Side-chain swaps in a minibinder modelled against an EthD domain-containing protein

The starting design was an 82-residue helical minibinder that lay with its second and third helices against a mostly helical surface of an EthD domain-containing protein from leotiomyceta. All structures and effects on binding described here were computed by prediction, and none was measured at the bench.

Target sequence, possibly a single domain of the protein: MAATPSKPITTVVSYPSKDPKTGAPLTFNMEYYLSKHMPLIDKVWGKHNMLRWHIHQFPSPDPVTGEAPPYGVQTTIYWETVEDFKAAMADAGSAVTGKDVERFSNVWPVIWTGEVAGSEERGGVEENMKSFVYGEGGL

Starting binder sequence: NRERRRKLRSLRRRARSLKARARRAISDNDLEEMERILEELEDVLDEILDLLMEDPDDDFDELFDQASRIYLDVLREYRARR

The predicted pose of the binder on its target:
Amino acid sequence: MAATPSKPITTVVSYPSKDPKTGAPLTFNMEYYLSKHMPLIDKVWGKHNMLRWHIHQFPSPDPVTGEAPPYGVQTTIYWETVEDFKAAMADAGSAVTGKDVERFSNVWPVIWTGEVAGSEERGGVEENMKSFVYGEGGL
Amino acid sequence: NRERRRKLRSLRRRARSLKARARRAISDNDLEEMERILEELEDVLDEILDLLMEDPDDDFDELFDQASRIYLDVLREYRARR
Repeated sequence: MAATPSKPITTVVSYPSKDPKTGAPLTFNMEYYLSKHMPLIDKVWGKHNMLRWHIHQFPSPDPVTGEAPPYGVQTTIYWETVEDFKAAMADAGSAVTGKDVERFSNVWPVIWTGEVAGSEERGGVEENMKSFVYGEGGL
Repeated sequence: NRERRRKLRSLRRRARSLKARARRAISDNDLEEMERILEELEDVLDEILDLLMEDPDDDFDELFDQASRIYLDVLREYRARR
């Protein structure tokens, strides 16, 4: 019987548009985040089967609704298993990645763990046969 | 390559010195020294990371992990005592 791919889990890291305690607007150094913080993340967590990450920067006002979004930046990190995420959190380097937040953001992020409940890629012809909804090859 | 080996030796020496300082600072409950050690370790880790981004290298990779363990130890003790 063929092995069923395990569901990846995600860590969703959301930086509020305002500090919930002080009301101070978010200042976020995207250049540092991309050029220093994410390489640091890759160095520390890559060995723990971190599959991929992606980052959203939310325009304000939102181009569709005209409203201010509640978050300025959001990063989703994909892990092969929950055990991999737990091992990553136990890595001594996670003290370094955690403290590094204050070098690019004045607001501490809101962090949640999610399970991938579904995914779909609408493609052109000849969809990649190695693409998979739940963490195989395509992540 | 000769330059990278010089940097590796220098960074190893700095990390060893910071480890010894960390042990003393923790034993002495010296919070100000712990803060200085954390800042100096951040500089060491930044430099190692830059070198790893230029060219992957197992020796720098290992040193990064060692320095990270020192950093974690000092940070825990600092937070527990502040």

At the centre of the interface, binder Leu49 and Phe64 covered a patch formed by target Pro39, Leu40, Lys43 and Val44, flanked by binder Leu52 and Met53. Binder Leu45, Ser68, Arg69, Tyr71, Leu72 and Leu75 met a second stretch comprising target Ala92, Ala95, Val96 and Lys99. Around the rim, binder acids formed salt bridges with target Lys36, Lys43, Lys47, Lys99 and Arg103. Each candidate was made from, and compared with, the best design up to that point, termed the template. Below, residues belong to the binder unless labelled as the target's.

Candidate 1 carried p.Glu42His and p.Asp46Asn in helix 2, and predicted binding was essentially unchanged. Salt bridges to target Lys99 and Arg103 gave way to hydrogen bonds, from His42 to target Asp100 and from Asn46 to target Tyr32. Glu39 and Asp43 took over the pairing with target Arg103, which may have compensated. The starting design remained the template.

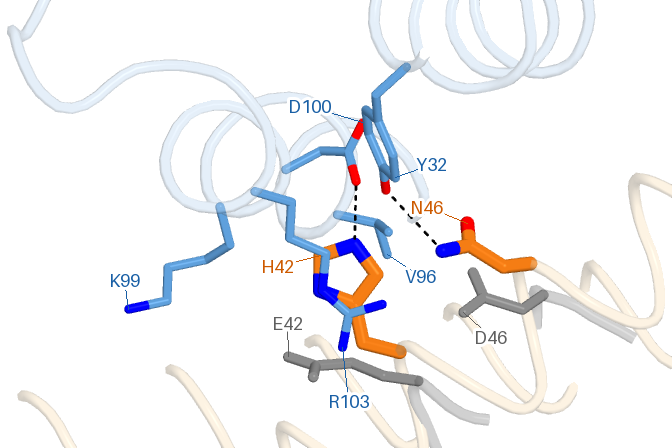
Swaps p.Glu42His and p.Asp46Asn near target Tyr32, Lys99, Asp100 and Arg103, with old side chains in gray, new ones in orange and target residues in blue. Dashes in these pictures mark polar contacts in a single prediction; the description keeps to bonds found in a majority of the models.

In candidate 2, p.Leu49Ser, p.Ser68Trp and p.Leu72Phe produced a large predicted loss. The binder could no longer be placed reliably. Serine plausibly left target Pro39 and Leu40 poorly covered, while the new rings may have crowded the surface around target Ala92.

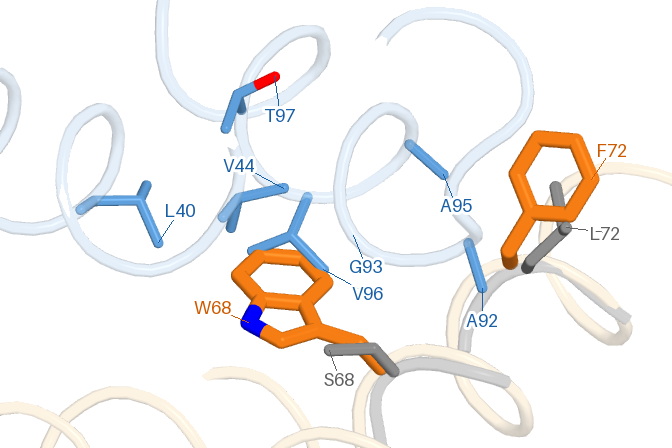
Swaps p.Ser68Trp and p.Leu72Phe, overlaid on the template's pose, near target Ala92, Gly93, Ala95 and Val96.

Candidate 3 combined p.Leu49Ala, p.Phe64His and p.Tyr71His, at a heavy predicted cost. Its position on the target was uncertain. The original residues had covered target Leu40, Val44 and Val96, and smaller or more polar replacements probably buried too little of this hydrophobic surface.

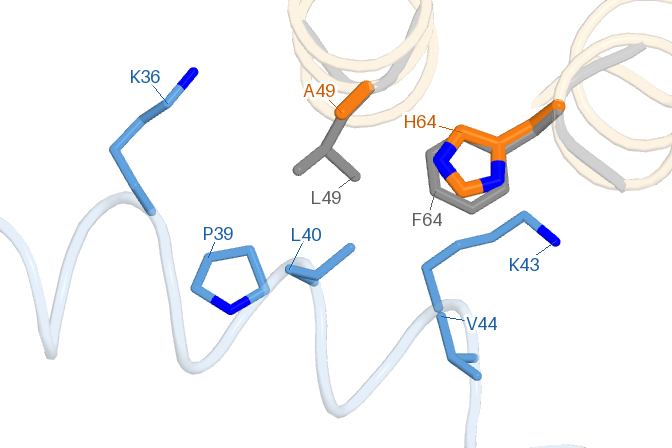
Swaps p.Leu49Ala and p.Phe64His, overlaid on the template's pose, near target Pro39, Leu40, Lys43 and Val44.

Pairing p.Leu49Ala with p.Asp50Ala in candidate 4 led to a large predicted loss. No dependable binding arrangement emerged. The swaps removed both the leucine over the central patch and the acid paired with target Lys36, so either could have been responsible.

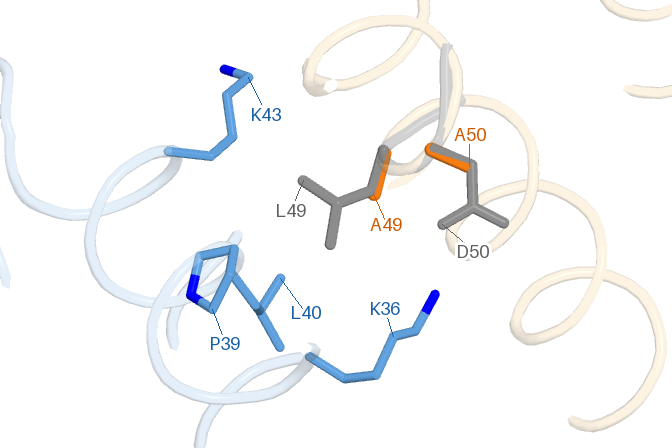
Swaps p.Leu49Ala and p.Asp50Ala, overlaid on the template's pose, near target Lys36, Pro39, Leu40 and Lys43.

For candidate 5, with p.Leu49Tyr, p.Leu52Val and p.Met53Leu, the predicted loss was severe. The modelled complex was too uncertain to interpret. All three positions had lain against target Pro39 or Lys43. Burying a tyrosine hydroxyl may have been costly, as may a shorter, branched valine within helix 2.

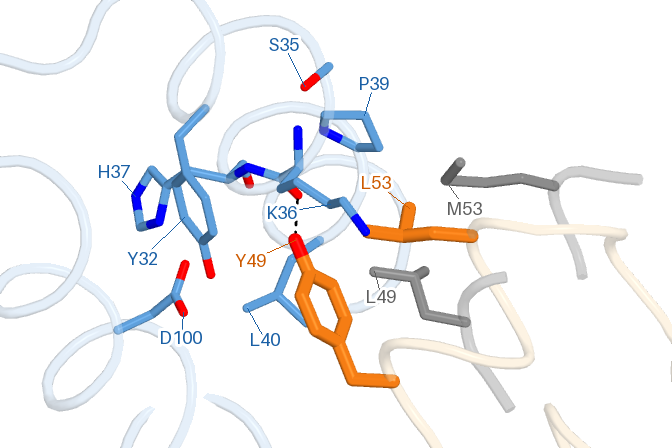
Swaps p.Leu49Tyr and p.Met53Leu near target Ser35, Lys36, Pro39 and Leu40.

Candidate 6 introduced p.Leu52Phe and p.Leu72Met and suffered a large predicted loss. The leucines had rested against target Lys43 and against target Ala92 and Ala95, respectively. Both replacements were hydrophobic, suggesting that shape mattered, but without a trustworthy placement the cause stayed unclear.

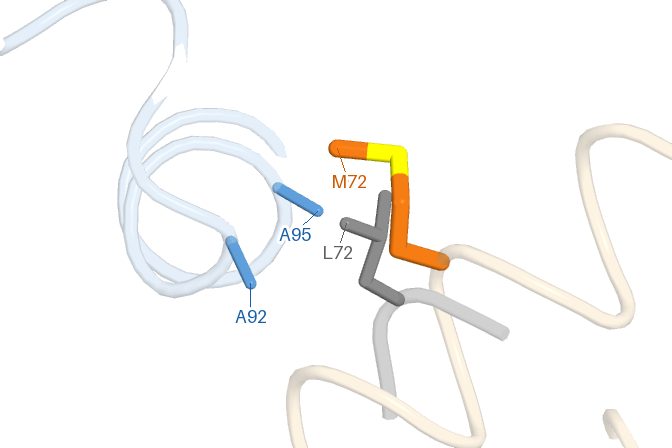
Swap p.Leu72Met near target Ala92 and Ala95.

The single swap p.Ser68Ala gave candidate 7 a predicted gain. Serine in helix 3 had pressed against target Ala92, whereas alanine only grazed target Ala92, Gly93 and Val96. Added contact therefore seemed an unlikely explanation. Alanine favors helices and avoids burying a hydroxyl against a nonpolar surface, and either property may have helped. This candidate became the template.

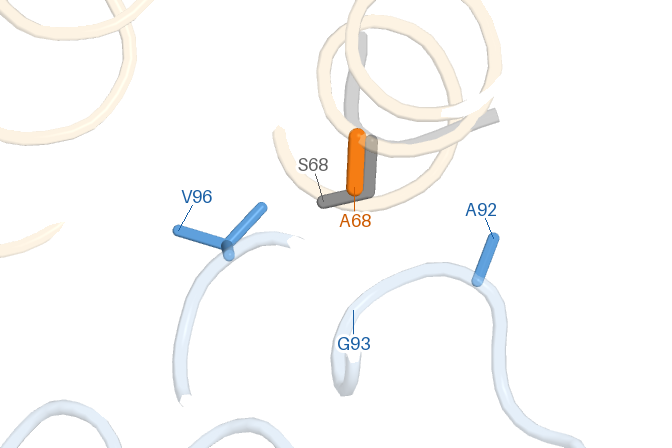
Swap p.Ser68Ala near target Ala92, Gly93 and Val96.

With p.Asp61Trp, p.Asp65Glu and p.Tyr71Trp, candidate 8 showed a large predicted loss. It lacked a credible docked position. The aspartates had paired with target Lys43 and, for Asp65, Lys47. Removing one charge and moving the other could have disrupted these bridges, while Trp71 may have fitted poorly against target Ala95 and Val96.

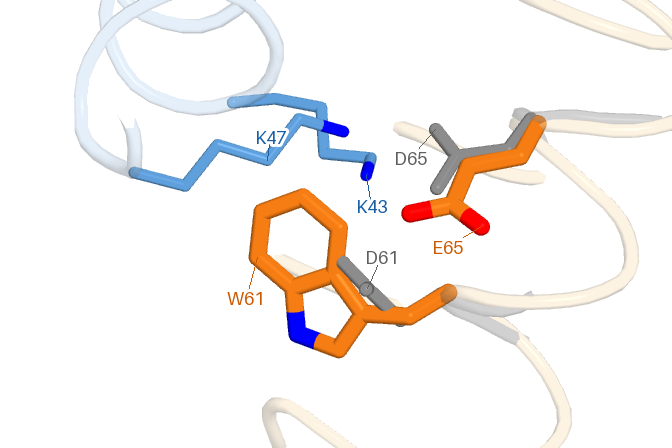
Swaps p.Asp61Trp and p.Asp65Glu, overlaid on the template's pose, near target Lys43 and Lys47.

Candidate 9 brought together p.Glu42Trp, p.Leu45Met and p.Ala68Trp, and a steep predicted loss followed. Its placement was again unreliable. The swaps removed an acid paired with target Lys99 and Arg103 and altered the contact with target Val96. As in candidate 2, tryptophan at position 68 may have been too bulky, although it was never tested alone.

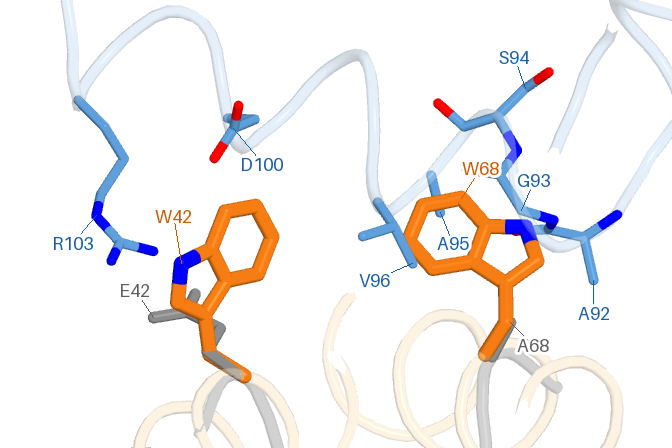
Swaps p.Ala68Trp and p.Glu42Trp, overlaid on the template's pose, near target Ala92, Gly93, Val96 and Arg103.

The swaps p.Asp61Tyr and p.Phe64Tyr in candidate 10 caused a large predicted loss. No well-supported complex was obtained. Tyr61 could not replace the salt bridge to target Lys43, and Tyr64 added a hydroxyl to a ring that had faced the nonpolar target Leu40 and Val44. Both were plausible penalties.

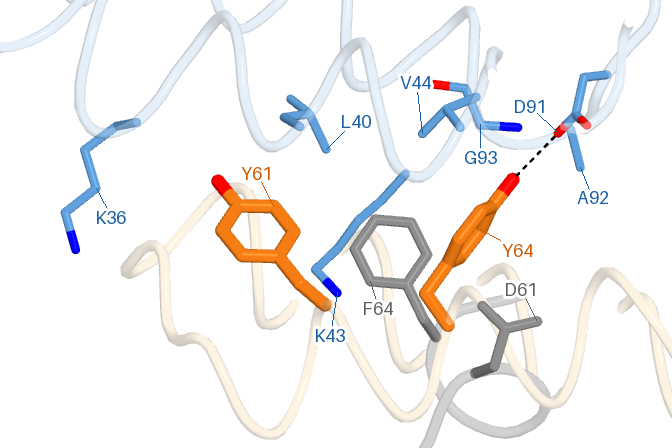
Swaps p.Phe64Tyr and p.Asp61Tyr near target Leu40, Lys43 and Val44.

Candidate 11, bearing p.Asp61Glu and p.Phe64Trp, registered a predicted loss. Glu61 kept the salt bridge to target Lys43. Trp64 retained the phenylalanine's contacts and reached further, to target Gly93 and Val96. These contacts did not account for the outcome, and the template was kept.

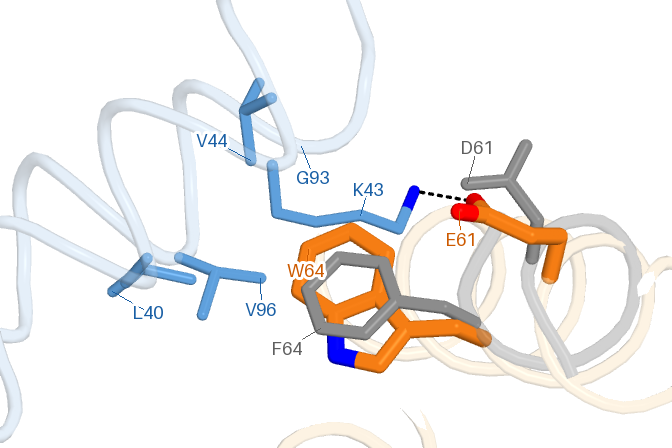
Swaps p.Phe64Trp and p.Asp61Glu near target Leu40, Lys43, Val44, Gly93 and Val96.

Candidate 12 joined p.Leu49Phe to p.Phe64Trp and yielded a predicted gain. Phe49 covered target Pro39, Leu40 and Lys43, as leucine had, and Trp64 again spanned both target helices. Glu42 lost its salt bridge to target Lys99 but stayed in contact with it. The two rings may have filled the centre more completely together. Since Trp64 also appeared in candidate 11, its value seemed to depend on the accompanying swap. Both swaps entered the template.

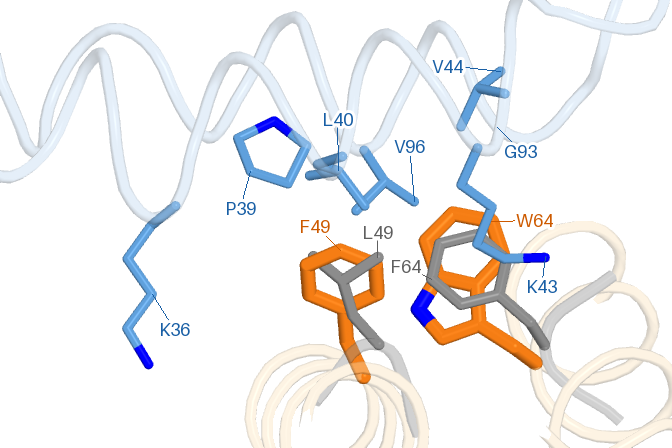
Swaps p.Phe64Trp and p.Leu49Phe near target Pro39, Leu40, Lys43, Val44, Gly93 and Val96.

In candidate 13, p.Ser10Arg, p.Met53Gln and p.Arg69Ala left predicted binding about level. Position 10, in helix 1, had no consistent contact with the target, and position 69 only brushed target Ala92 before and after. Gln53 exchanged methionine's packing against target Lys36 for hydrogen bonds to that residue and to the backbone of target Ser35. The new bonds came with no net benefit, and the swaps were not retained.

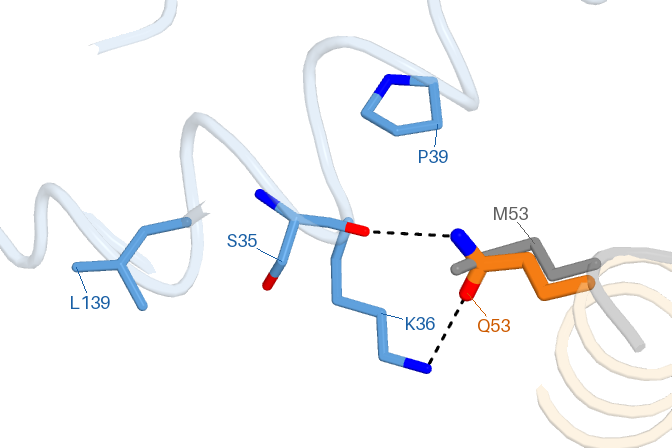
Swap p.Met53Gln near target Ser35, Lys36 and Pro39.

Candidate 14 contained p.Glu42Val, p.Met53Gln and p.Leu72Ala, which together delivered a predicted gain. Gln53 formed the same hydrogen bonds as in candidate 13. Val42 made only light contact with target Lys99 and Arg103, Ala72 kept the contact with target Ala92, and Tyr71 now lay against target Lys99. The smaller side chains may have let the helices settle more comfortably, though no swap could be credited individually. All three passed into the template.

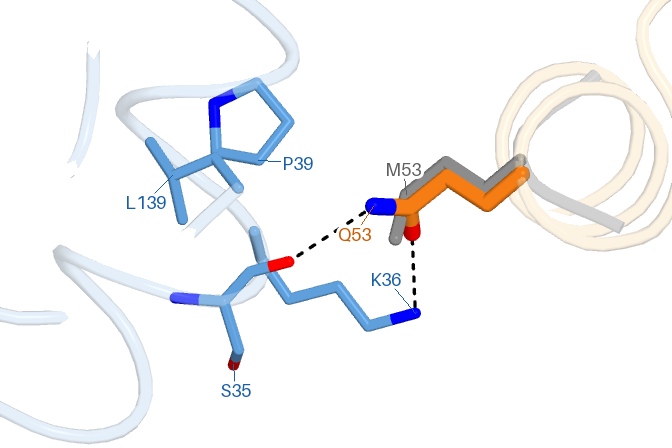
Swap p.Met53Gln, as modelled in candidate 14, near target Ser35, Lys36 and Pro39.

On its own, p.Leu75Lys gave candidate 15 a large predicted loss. Leucine in helix 3 had only skimmed target Ala95, and lysine made no lasting contact. Further away, Trp64 lost target Leu40 and Val96, and Asp65 lost its bridge to target Lys43. Leu75 may have supported the binder's own packing, or the new charge may have been unwelcome near target Lys99.

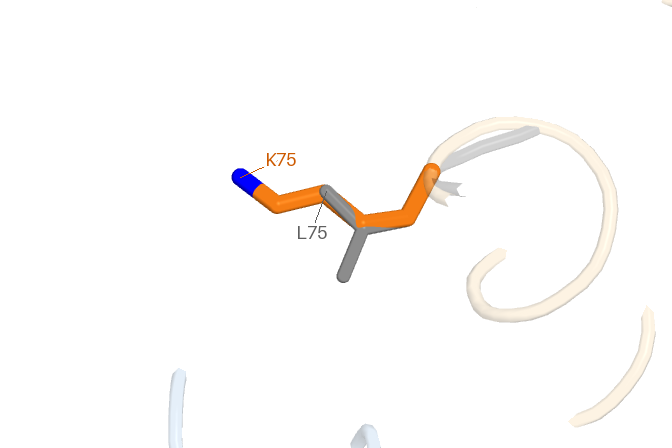
Swap p.Leu75Lys, with the earlier binder overlaid on the candidate's pose and no target residue near enough to be drawn.

Candidate 16 paired p.Phe49Leu with p.Ala68Gly, and the predicted loss was large. The binder had no reliable placement. Leucine had served at position 49 in earlier templates, so suspicion fell on glycine, which tends to destabilize helices and lacked the methyl group facing target Ala92, Gly93 and Val96. Removal of the Phe49 ring beside Trp64 could also have contributed.

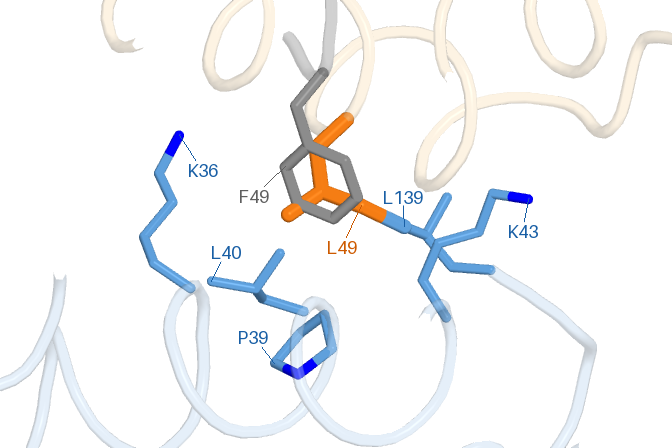
Swap p.Phe49Leu near target Lys36, Pro39, Leu40 and Lys43.

The combination of p.Val42Ile, p.Asp46Ser and p.Leu52Tyr in candidate 17 incurred a major predicted loss. Ile42 made fuller contact, with target Ala95, Val96 and Lys99, but Ser46 gave up the salt bridge to target Arg103 and Tyr52 scarcely reached target Lys43. Bridges from Asp50 and Asp65 also disappeared, as did the contact between Trp64 and target Leu40. These losses apparently outweighed the added packing.

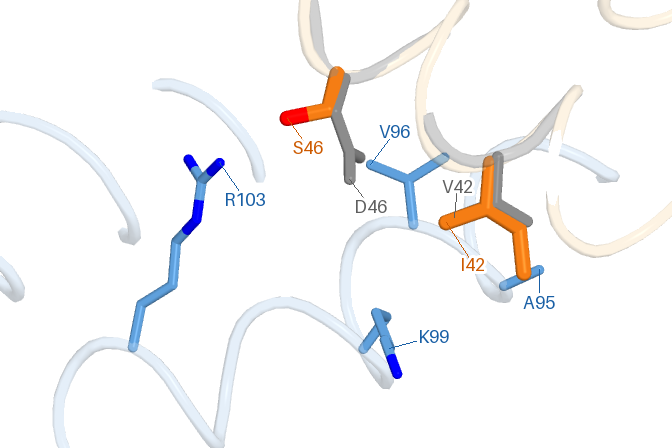
Swaps p.Val42Ile and p.Asp46Ser near target Ala95, Val96, Lys99 and Arg103, with the earlier binder overlaid on the candidate's pose.

Candidate 18 carried p.Phe49His and p.Asp50Glu, with a large predicted loss as the result. The binder shifted on the target. His49 left target Pro39 and Lys43 and hydrogen-bonded to target Asp100, while Glu50 paired with target Arg103 in place of Lys36. Leu52 lost its contact and Gln53 its hydrogen bonds. The new polar pairings seemed a poor substitute for phenylalanine on the central patch.

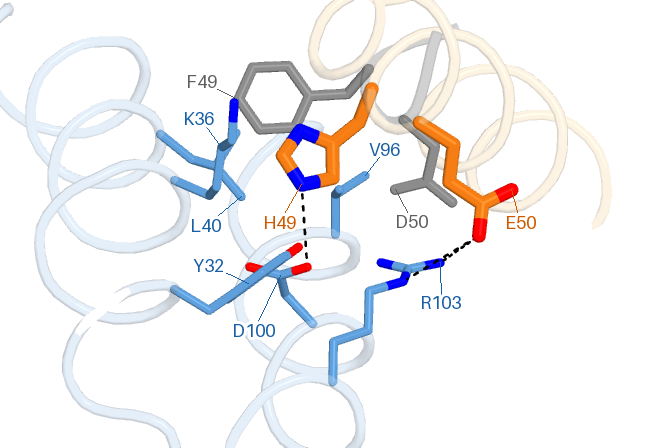
Swaps p.Phe49His and p.Asp50Glu near target Lys36, Leu40, Val96, Asp100 and Arg103, with the earlier binder overlaid on the candidate's pose.

For candidate 19, p.Gln53His, p.Ala68Tyr and p.Ala72Gly amounted to a large predicted loss. His53 kept the hydrogen bond to the backbone of target Ser35, Tyr68 reached target Lys47 and Asp91, and Gly72 retained little contact with target Ala92. The binder moved, separating Trp64 from target Leu40 and Gly93 and bringing Asp46 near the like-charged target Asp100. The tyrosine may have levered it out of place, and glycine may have weakened helix 3.

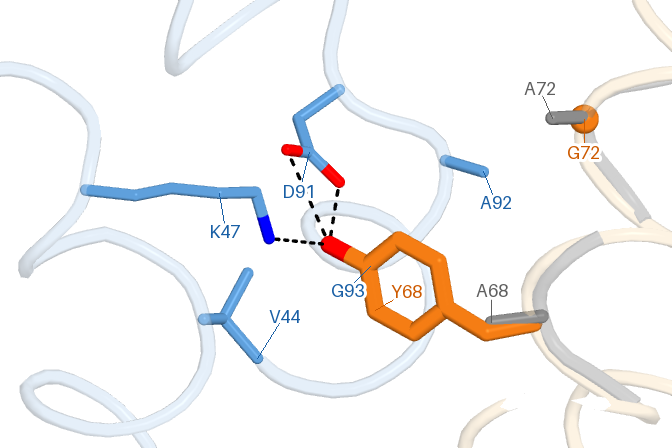
Swaps p.Ala68Tyr and p.Ala72Gly near target Lys47, Asp91, Ala92 and Gly93, with the earlier binder overlaid on the candidate's pose.

The best design overall was candidate 14, which carried p.Glu42Val, p.Leu49Phe, p.Met53Gln, p.Phe64Trp, p.Ser68Ala and p.Leu72Ala. It showed a large predicted gain over the starting design, and its interface was modelled with confidence.

Final binder sequence: NRERRRKLRSLRRRARSLKARARRAISDNDLEEMERILEELVDVLDEIFDLLQEDPDDDFDELWDQAARIYADVLREYRARR

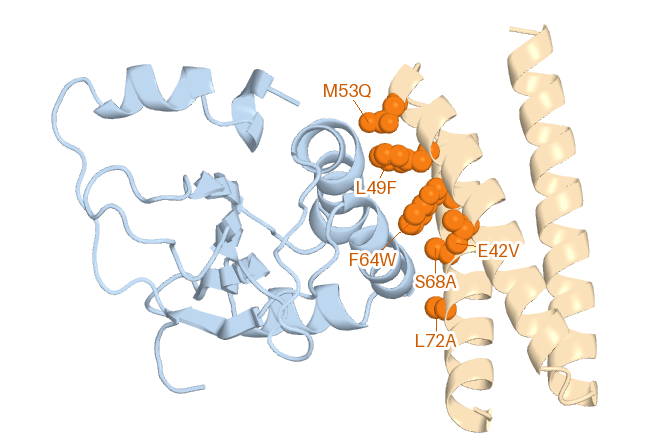
The whole final complex, with the target in pale blue, the binder in pale orange and side chains that differ from the start as orange spheres.

Taken together, the predictions favored a hydrophobic centre, with Phe49 over target Pro39, Leu40 and Lys43 and Trp64 reaching from target Leu40 and Val44 to Gly93 and Val96. Leu45, Leu52 and Tyr71 completed this surface. Alanine suited positions 68 and 72, facing target Ala92, although only the predicted gain at 68 was isolated. At the rim, the favored design kept Asp46, Asp50, Asp61 and Asp65 opposite target Arg103, Lys36 and Lys43, with Gln53 hydrogen-bonded to target Ser35 and Lys36, while position 42 did not need an acid.

The predictions disfavored lysine in place of Leu75, despite that residue's slight contact. With less certainty, because the swaps came in groups, they also argued against small or polar residues at 49, histidine or tyrosine at 64, aromatic rings at 52 and 68, and glycine at 68 or 72. New contacts at the edge were generally no compensation for loosening the centre.